Student: How does a minibinder hold a long helical surface where greasy patches alternate with charged and polar side chains? That is the problem posed by this methyl-accepting chemotaxis protein from the Brucella/Ochrobactrum group.

The target sequence is: MTEQTIPANAEGLSNGKQKKETLLEQAKKANETASTVYAMIGICRAAAEFADDQDGYLLAQHVPANLSRVLETVNEMVLDMAEVLERVIIEERARA

The starting binder is: MTYAEQFSAALNSALTSRRLAKRDADDGDIKSLKKTLGDATGYISRAKEVLPKVVEVVGREES

A model of the two together, with the target as the first chain:
């Protein structure tokens, strides 16, 4: 088990000037990511509809494997958003 | 519930739906995949509705 050790001077290097901008920037990126994930899943849905309708066509034959691969990227993107959200929640609790 | 908490709930549901969609894709089960992708779309859509509010709140704290 790895112990989380915070260096004594880490606060000096990351002093509070950039903390708010960093969190706001992260939140804005999460908003962009959510839009991208929404679009990726929408394309996945269209592809699945196509594959259901067009059996035997070459592109339709590859749809399940291609969607499996895209859904791995979706997973990574959603986890990135979740990480930002955890930081927002921590900040909200610290402010109370 | 705060907006961040609403977003978190939607993401957890989206992760579950995405996992099931990948299972369906790996199985080649197109009909189930259509359903599980639809579920994931719904949860991501809810997250999309909430996230601009989270950005607004975070941005307000800067002023």

Tutor: It lays two helices along that surface. The first runs from a hydrophobic patch around target L85 to a polar one at S68 and E72. The second returns past the target's acidic D52 and E49, then Y38, and ends near L24. The structures and binding effects, however plausible, are predictions rather than measurements. Each step is compared with the baseline, the best design so far.

Student: In the second helix, binder T41 touches target Y38 and R45. Does T to S at position 41 improve binding over the start?

Tutor: Yes, predicted binding improves. Serine gives up the Y38 contact but stays against target R45 and hydrogen bonds to it, while binder L33 loses target L67. Removing the methyl may let the hydroxyl turn toward the arginine. The swap is carried forward.

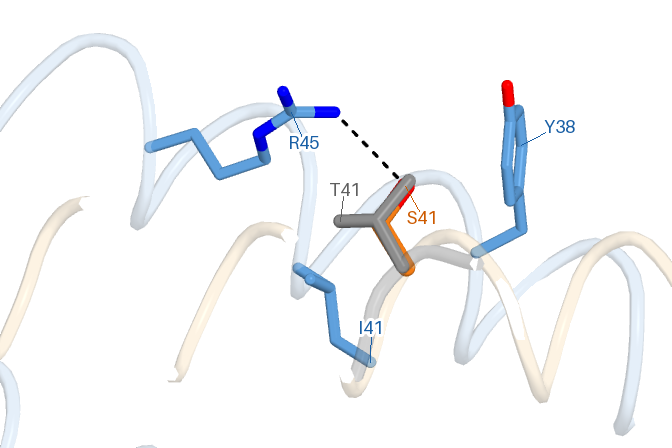
T to S at position 41 is shown with target Y38, I41 and R45, with the old side chain gray, the new one orange and target residues blue. Throughout, dashed lines are the polar contacts of just the one model drawn; the discussion ignores those that don't recur across predictions.

Student: One turn along, binder S45 rests on target Y38. Should S to A at position 45 bind worse than the baseline?

Tutor: No, it is expected to bind better. Alanine touches the same tyrosine, so the contacts alone don't explain the gain. Plausibly a methyl suits the aromatic ring, and alanine also favors a helix more than serine does. This swap joins the baseline.

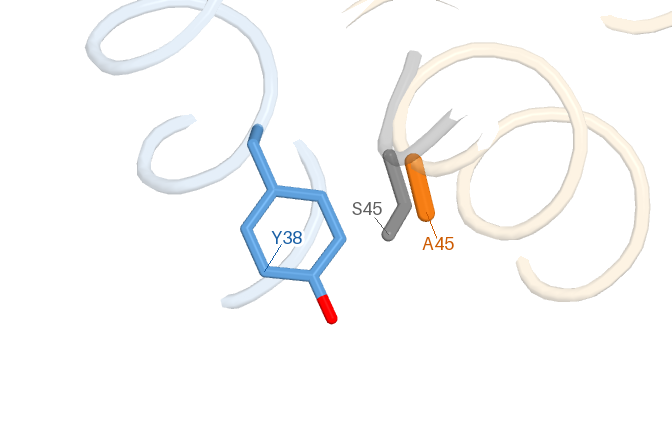
S to A at position 45 is shown beside target Y38.

Student: In the first helix, binder K22 hydrogen bonds to target S68, touches L71 and forms a salt bridge with E72. Does K to Y at position 22 improve or worsen binding?

Tutor: It worsens predicted binding by a large margin. Tyrosine touches target S68 and E72, trading the salt bridge for a hydrogen bond to E72. Neither it nor binder D26 now hydrogen bonds to target S68, and binder R18 loses its bond to the backbone of target L71, though binder L33 regains target L67. The bulky ring probably disrupts this polar network. Lysine stays.

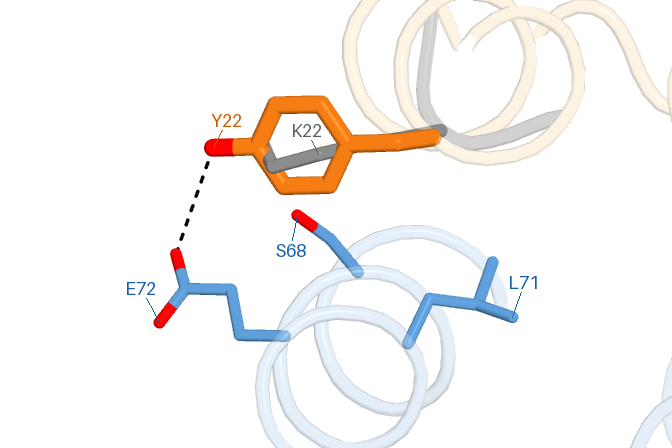
K to Y at position 22 is shown with target S68, L71 and E72.

Student: Early in that helix, binder F7 leans on target L85. Would F to A at position 7 strengthen the grip?

Tutor: Yes, the modelled grip is far stronger. Alanine still touches target L85, binder L11 now reaches it too, and binder P52 meets target N31. The ring may have been crowding the interface, so that a methyl lets both helices settle. The baseline takes this swap.

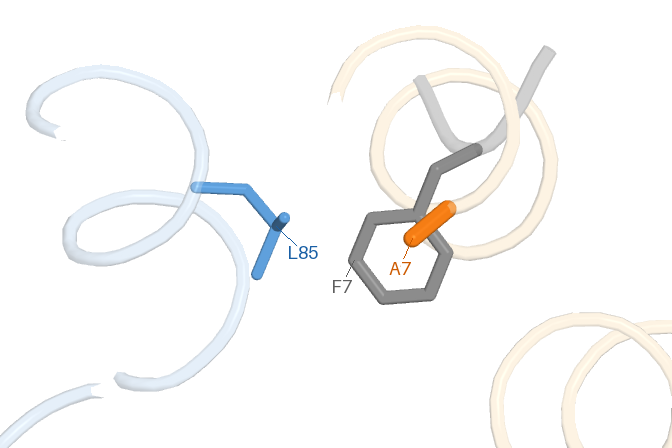
F to A at position 7 is shown beside target L85.

Student: Midway along the second helix, binder I44 contacts target V37 and Y38. What is the expected outcome of I to L at position 44?

Tutor: Likely comparable to the baseline. Leucine keeps target V37 and exchanges Y38 for I41, while binder K22 picks up target L71. One hydrophobic contact seems to pay for another, and isoleucine stays.

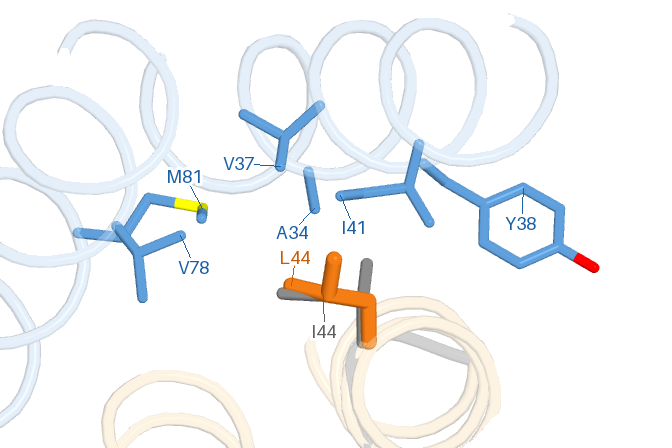
I to L at position 44 is shown among target residues including V37, Y38 and I41.

Student: Binder K34 lies against target A48 and forms salt bridges with E49 and D52. Does K to Y at position 34 improve on the baseline?

Tutor: No, computed binding is on a par. The ring lies across target R45, A48 and E49 without those salt bridges, and binder S41 loses its hold on target R45. New packing may offset the polar losses. The swap is not kept.

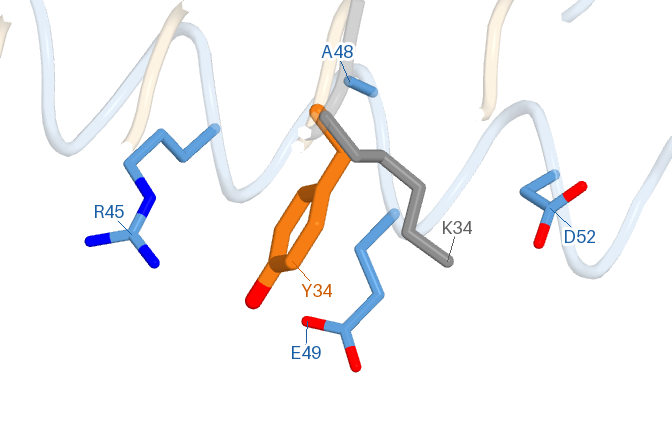
K to Y at position 34 is shown with target R45, A48, E49 and D52.

Student: Near the binder's C terminus, E61 forms a salt bridge with target R95. Should E to Q at position 61 bind worse?

Tutor: No, the prediction is about the same. Glutamine still touches target R95, with a backbone hydrogen bond in place of the salt bridge. A charge pair at the edge may be worth little because water competes for both partners. The baseline is unchanged.

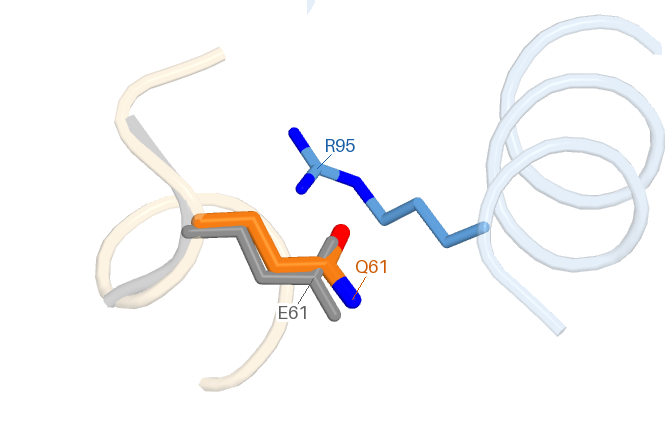
E to Q at position 61 is shown beside target R95.

Student: At the start of the second helix, binder I30 touches target D52 and P64. Does I to Y at position 30 help or hurt?

Tutor: Neither; the prediction looks neutral. Tyrosine keeps target D52 and shifts from P64 to A51. Binder K31 loses its salt bridge to target D52, and other contacts come and go, with binder L15 gaining target N75, for example. These changes seem to cancel, so isoleucine remains.

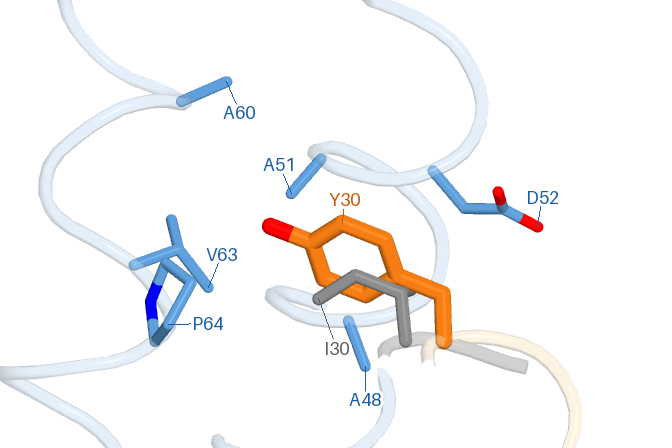
I to Y at position 30 is shown among target residues including A51, D52 and P64.

Student: Back at binder I44, against target V37 and Y38, would I to V at position 44 tighten the hold?

Tutor: No, predicted binding stays roughly where it is. Valine keeps those partners, while binder S8 gains target L85 and binder L11 loses target A82. Together with leucine, this suggests that the position accepts several aliphatic shapes. The swap is set aside.

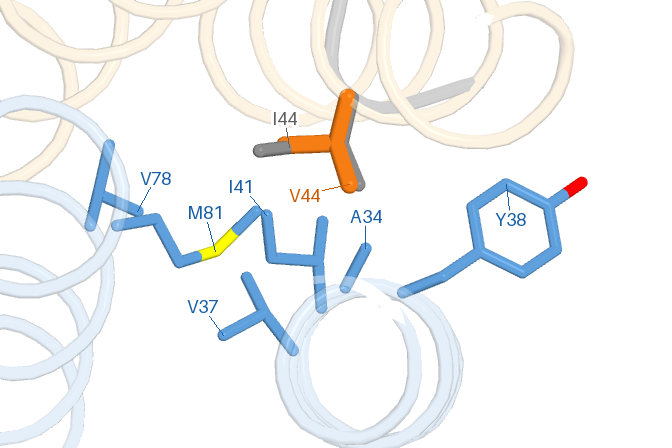
I to V at position 44 is shown with target V37, Y38 and their neighbors.

Student: Binder L11 sits in the hydrophobic patch of target V78, M81, A82 and L85. What should we expect from L to I at position 11?

Tutor: Binding is expected to match the baseline. Isoleucine loses target V78 but holds the others, and binder S8 meets target L85. The patch probably stays well enough covered despite the different branching. Leucine is retained.

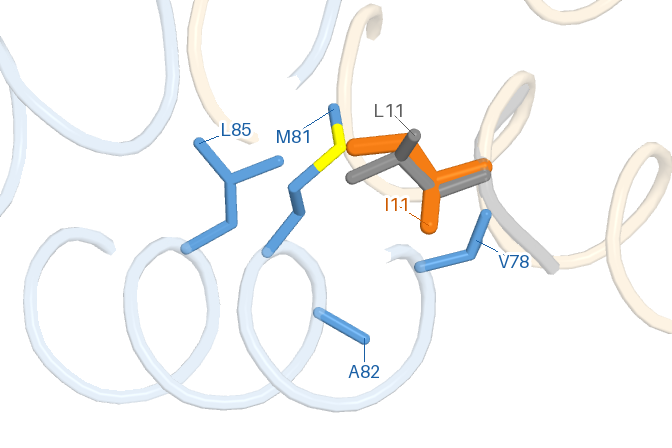
L to I at position 11 is shown with target V78, M81, A82 and L85.

Student: Binder E61 pairs with target R95, and E to K at position 61 reverses its charge. Is binding improved?

Tutor: No, it is predicted to be level with the baseline. Lysine only grazes target E92 and R95, and the salt bridge is gone. As with glutamine, that pairing appears dispensable, and a flexible lysine can presumably avoid the arginine. Glutamate stays.

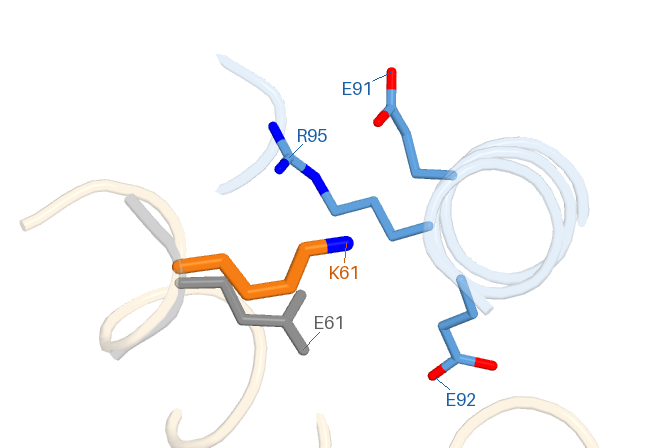
E to K at position 61 is shown with target E91, E92 and R95.

Student: Late in the first helix, binder A25 rests on target S68. Should A to G at position 25 weaken binding?

Tutor: No, it is modelled as about equal. Glycine just brushes target P64, A65 and S68, while binder L33 moves from target A48 to P64 and L67. That repacking may make up for the missing methyl. The baseline keeps alanine.

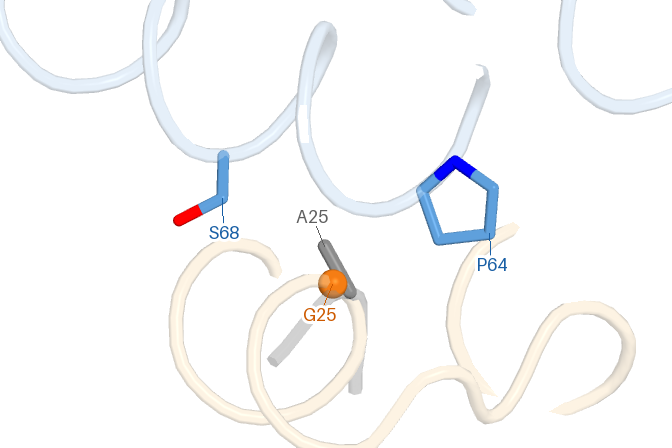
A to G at position 25 is shown with target P64 and S68.

Student: Binder K22 still hydrogen bonds to target S68 and pairs with E72. Can you tell me whether K to H at position 22 improves or worsens binding?

Tutor: Neither, by the prediction. Histidine touches both residues and keeps the hydrogen bond to target S68, although neither it nor binder R18 has a salt bridge to target E72. Set beside tyrosine, this suggests that preserving the hydrogen bonds to S68 matters more than pairing the charges. Lysine remains.

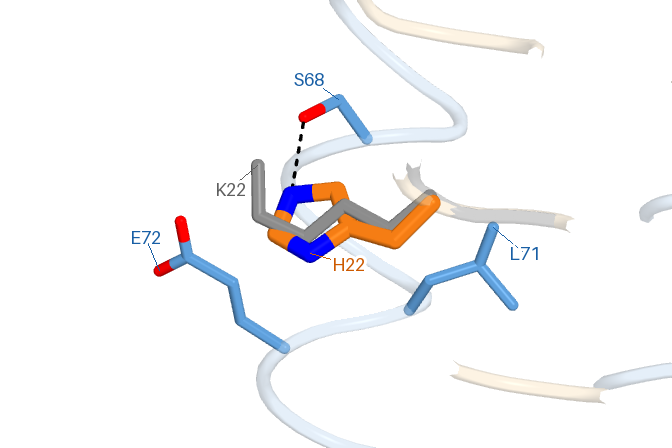
K to H at position 22 is shown with target S68, L71 and E72.

Student: Binder R18 hydrogen bonds to target N75 and the L71 backbone, touches V74 and pairs with E72. Would R to I at position 18 strengthen the grip?

Tutor: No, the computed grip hardly changes. Isoleucine drops those polar links and lies against target V74, N75 and V78. Among other shifts, binder K22 loses its salt bridge and binder I44 gains target V78. Hydrophobic contact plausibly compensates, since this position borders the greasy patch. Arginine stays.

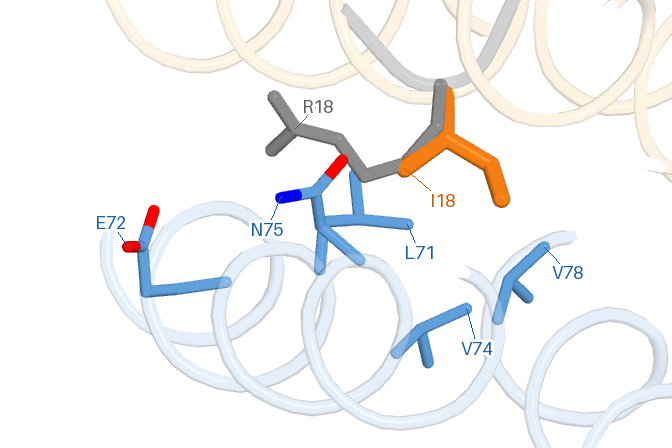
R to I at position 18 is shown with target L71, E72, V74, N75 and V78.

Student: Toward the end of the second helix, binder V58 nestles among target L23, L24 and V88. What is predicted for V to I at position 58?

Tutor: Probably similar binding. Isoleucine keeps target L24 and V88 but loses L23, and binder E62 lets go of target L24. The extra carbon apparently finds nothing useful to fill, so valine is retained.

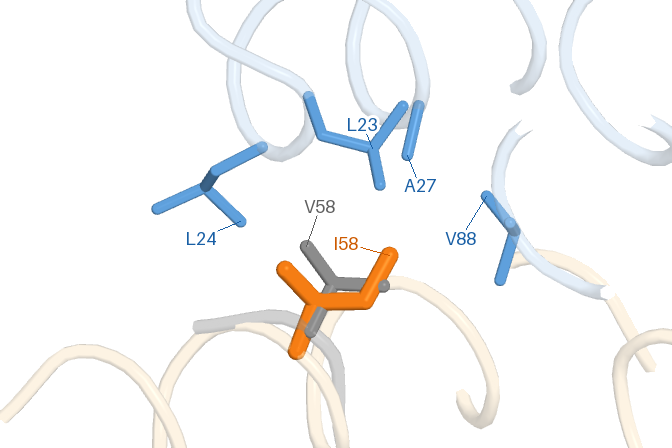
V to I at position 58 is shown with target L23, L24, A27 and V88.

Student: Binder L51 spans target A30, N31 and L85. Does L to V at position 51 bind better than the baseline?

Tutor: No, modelled binding is on a par. The shorter valine reaches only target N31, and the contacts don't explain why that costs so little. The baseline keeps leucine.

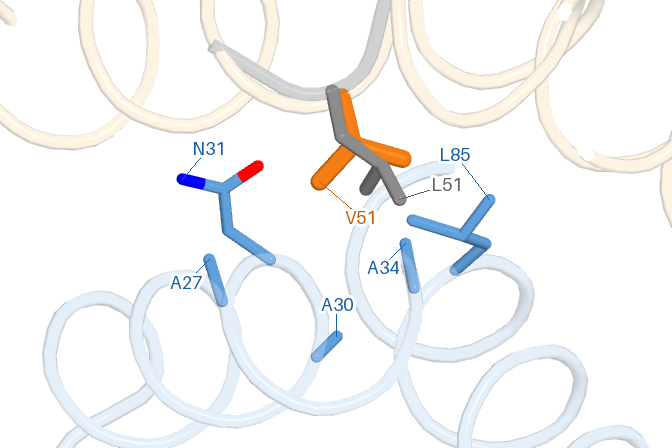
L to V at position 51 is shown among target residues including A30, N31 and L85.

Student: In the first helix, binder S8 only skims target L85, E86 and I89. Should S to H at position 8 bind worse?

Tutor: No, it is expected to bind about as well. Histidine makes fuller contact with those residues, adds target A82 and hydrogen bonds to E86. The cost of stripping water from polar groups may cancel the benefit. Serine stays.

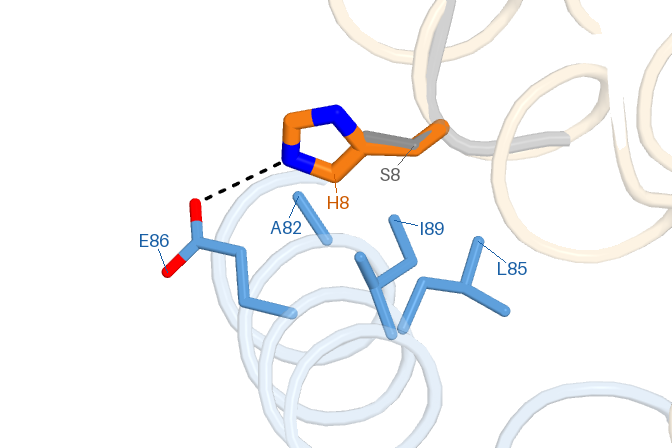
S to H at position 8 is shown with target A82, L85, E86 and I89.

Student: In the second helix, binder K48 lies along target A34, S35 and Y38. Does K to M at position 48 improve or worsen binding?

Tutor: Neither; the computed effect is neutral. Methionine touches the same residues, though binder A45 loses target Y38 and binder L51 loses target A30. Lysine probably contributes through its hydrocarbon stem, which methionine mimics. The swap is not carried forward.

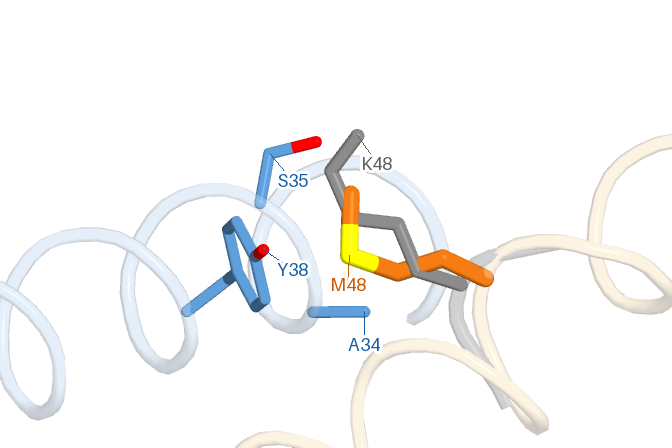
K to M at position 48 is shown with target A34, S35 and Y38.

Student: Which design ranks best overall?

Tutor: The one combining T to S at position 41, S to A at position 45 and F to A at position 7. It is predicted to bind far better than the start, and its interface is modelled with confidence.

Its sequence is: MTYAEQASAALNSALTSRRLAKRDADDGDIKSLKKTLGDASGYIARAKEVLPKVVEVVGREES

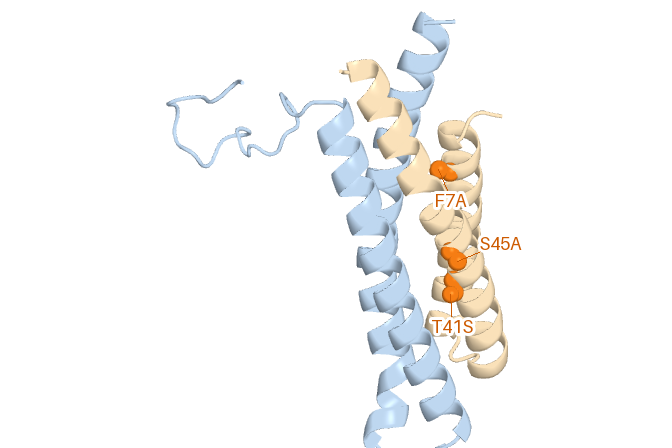
The whole final complex is shown with the target pale blue, the binder pale orange and the side chains that differ from the start as orange spheres.

Student: So what does this target want from a binder?

Tutor: The predictions favor an aliphatic face with small residues at selected spots. Binder L11 and L15 cover the patch around target V78, while binder L37, I44, L51, V55 and V58 line the second helix. Similar aliphatic side chains serve about equally at positions 11, 44, 51 and 58. Alanine is favored at position 7 against target L85 and at position 45 against target Y38, and serine at position 41 beside target R45.

In the polar region, the predictions favor keeping the hydrogen bonds from binder positions 22 and 26 to target S68, with either lysine or histidine at 22. Binder R18, K31, K34 and E61 complement the target's charges, but their salt bridges can each be lost with little predicted change, often alongside new packing. The predictions argue against phenylalanine at position 7 and tyrosine at position 22, and against assuming that a larger side chain with more contacts will bind better.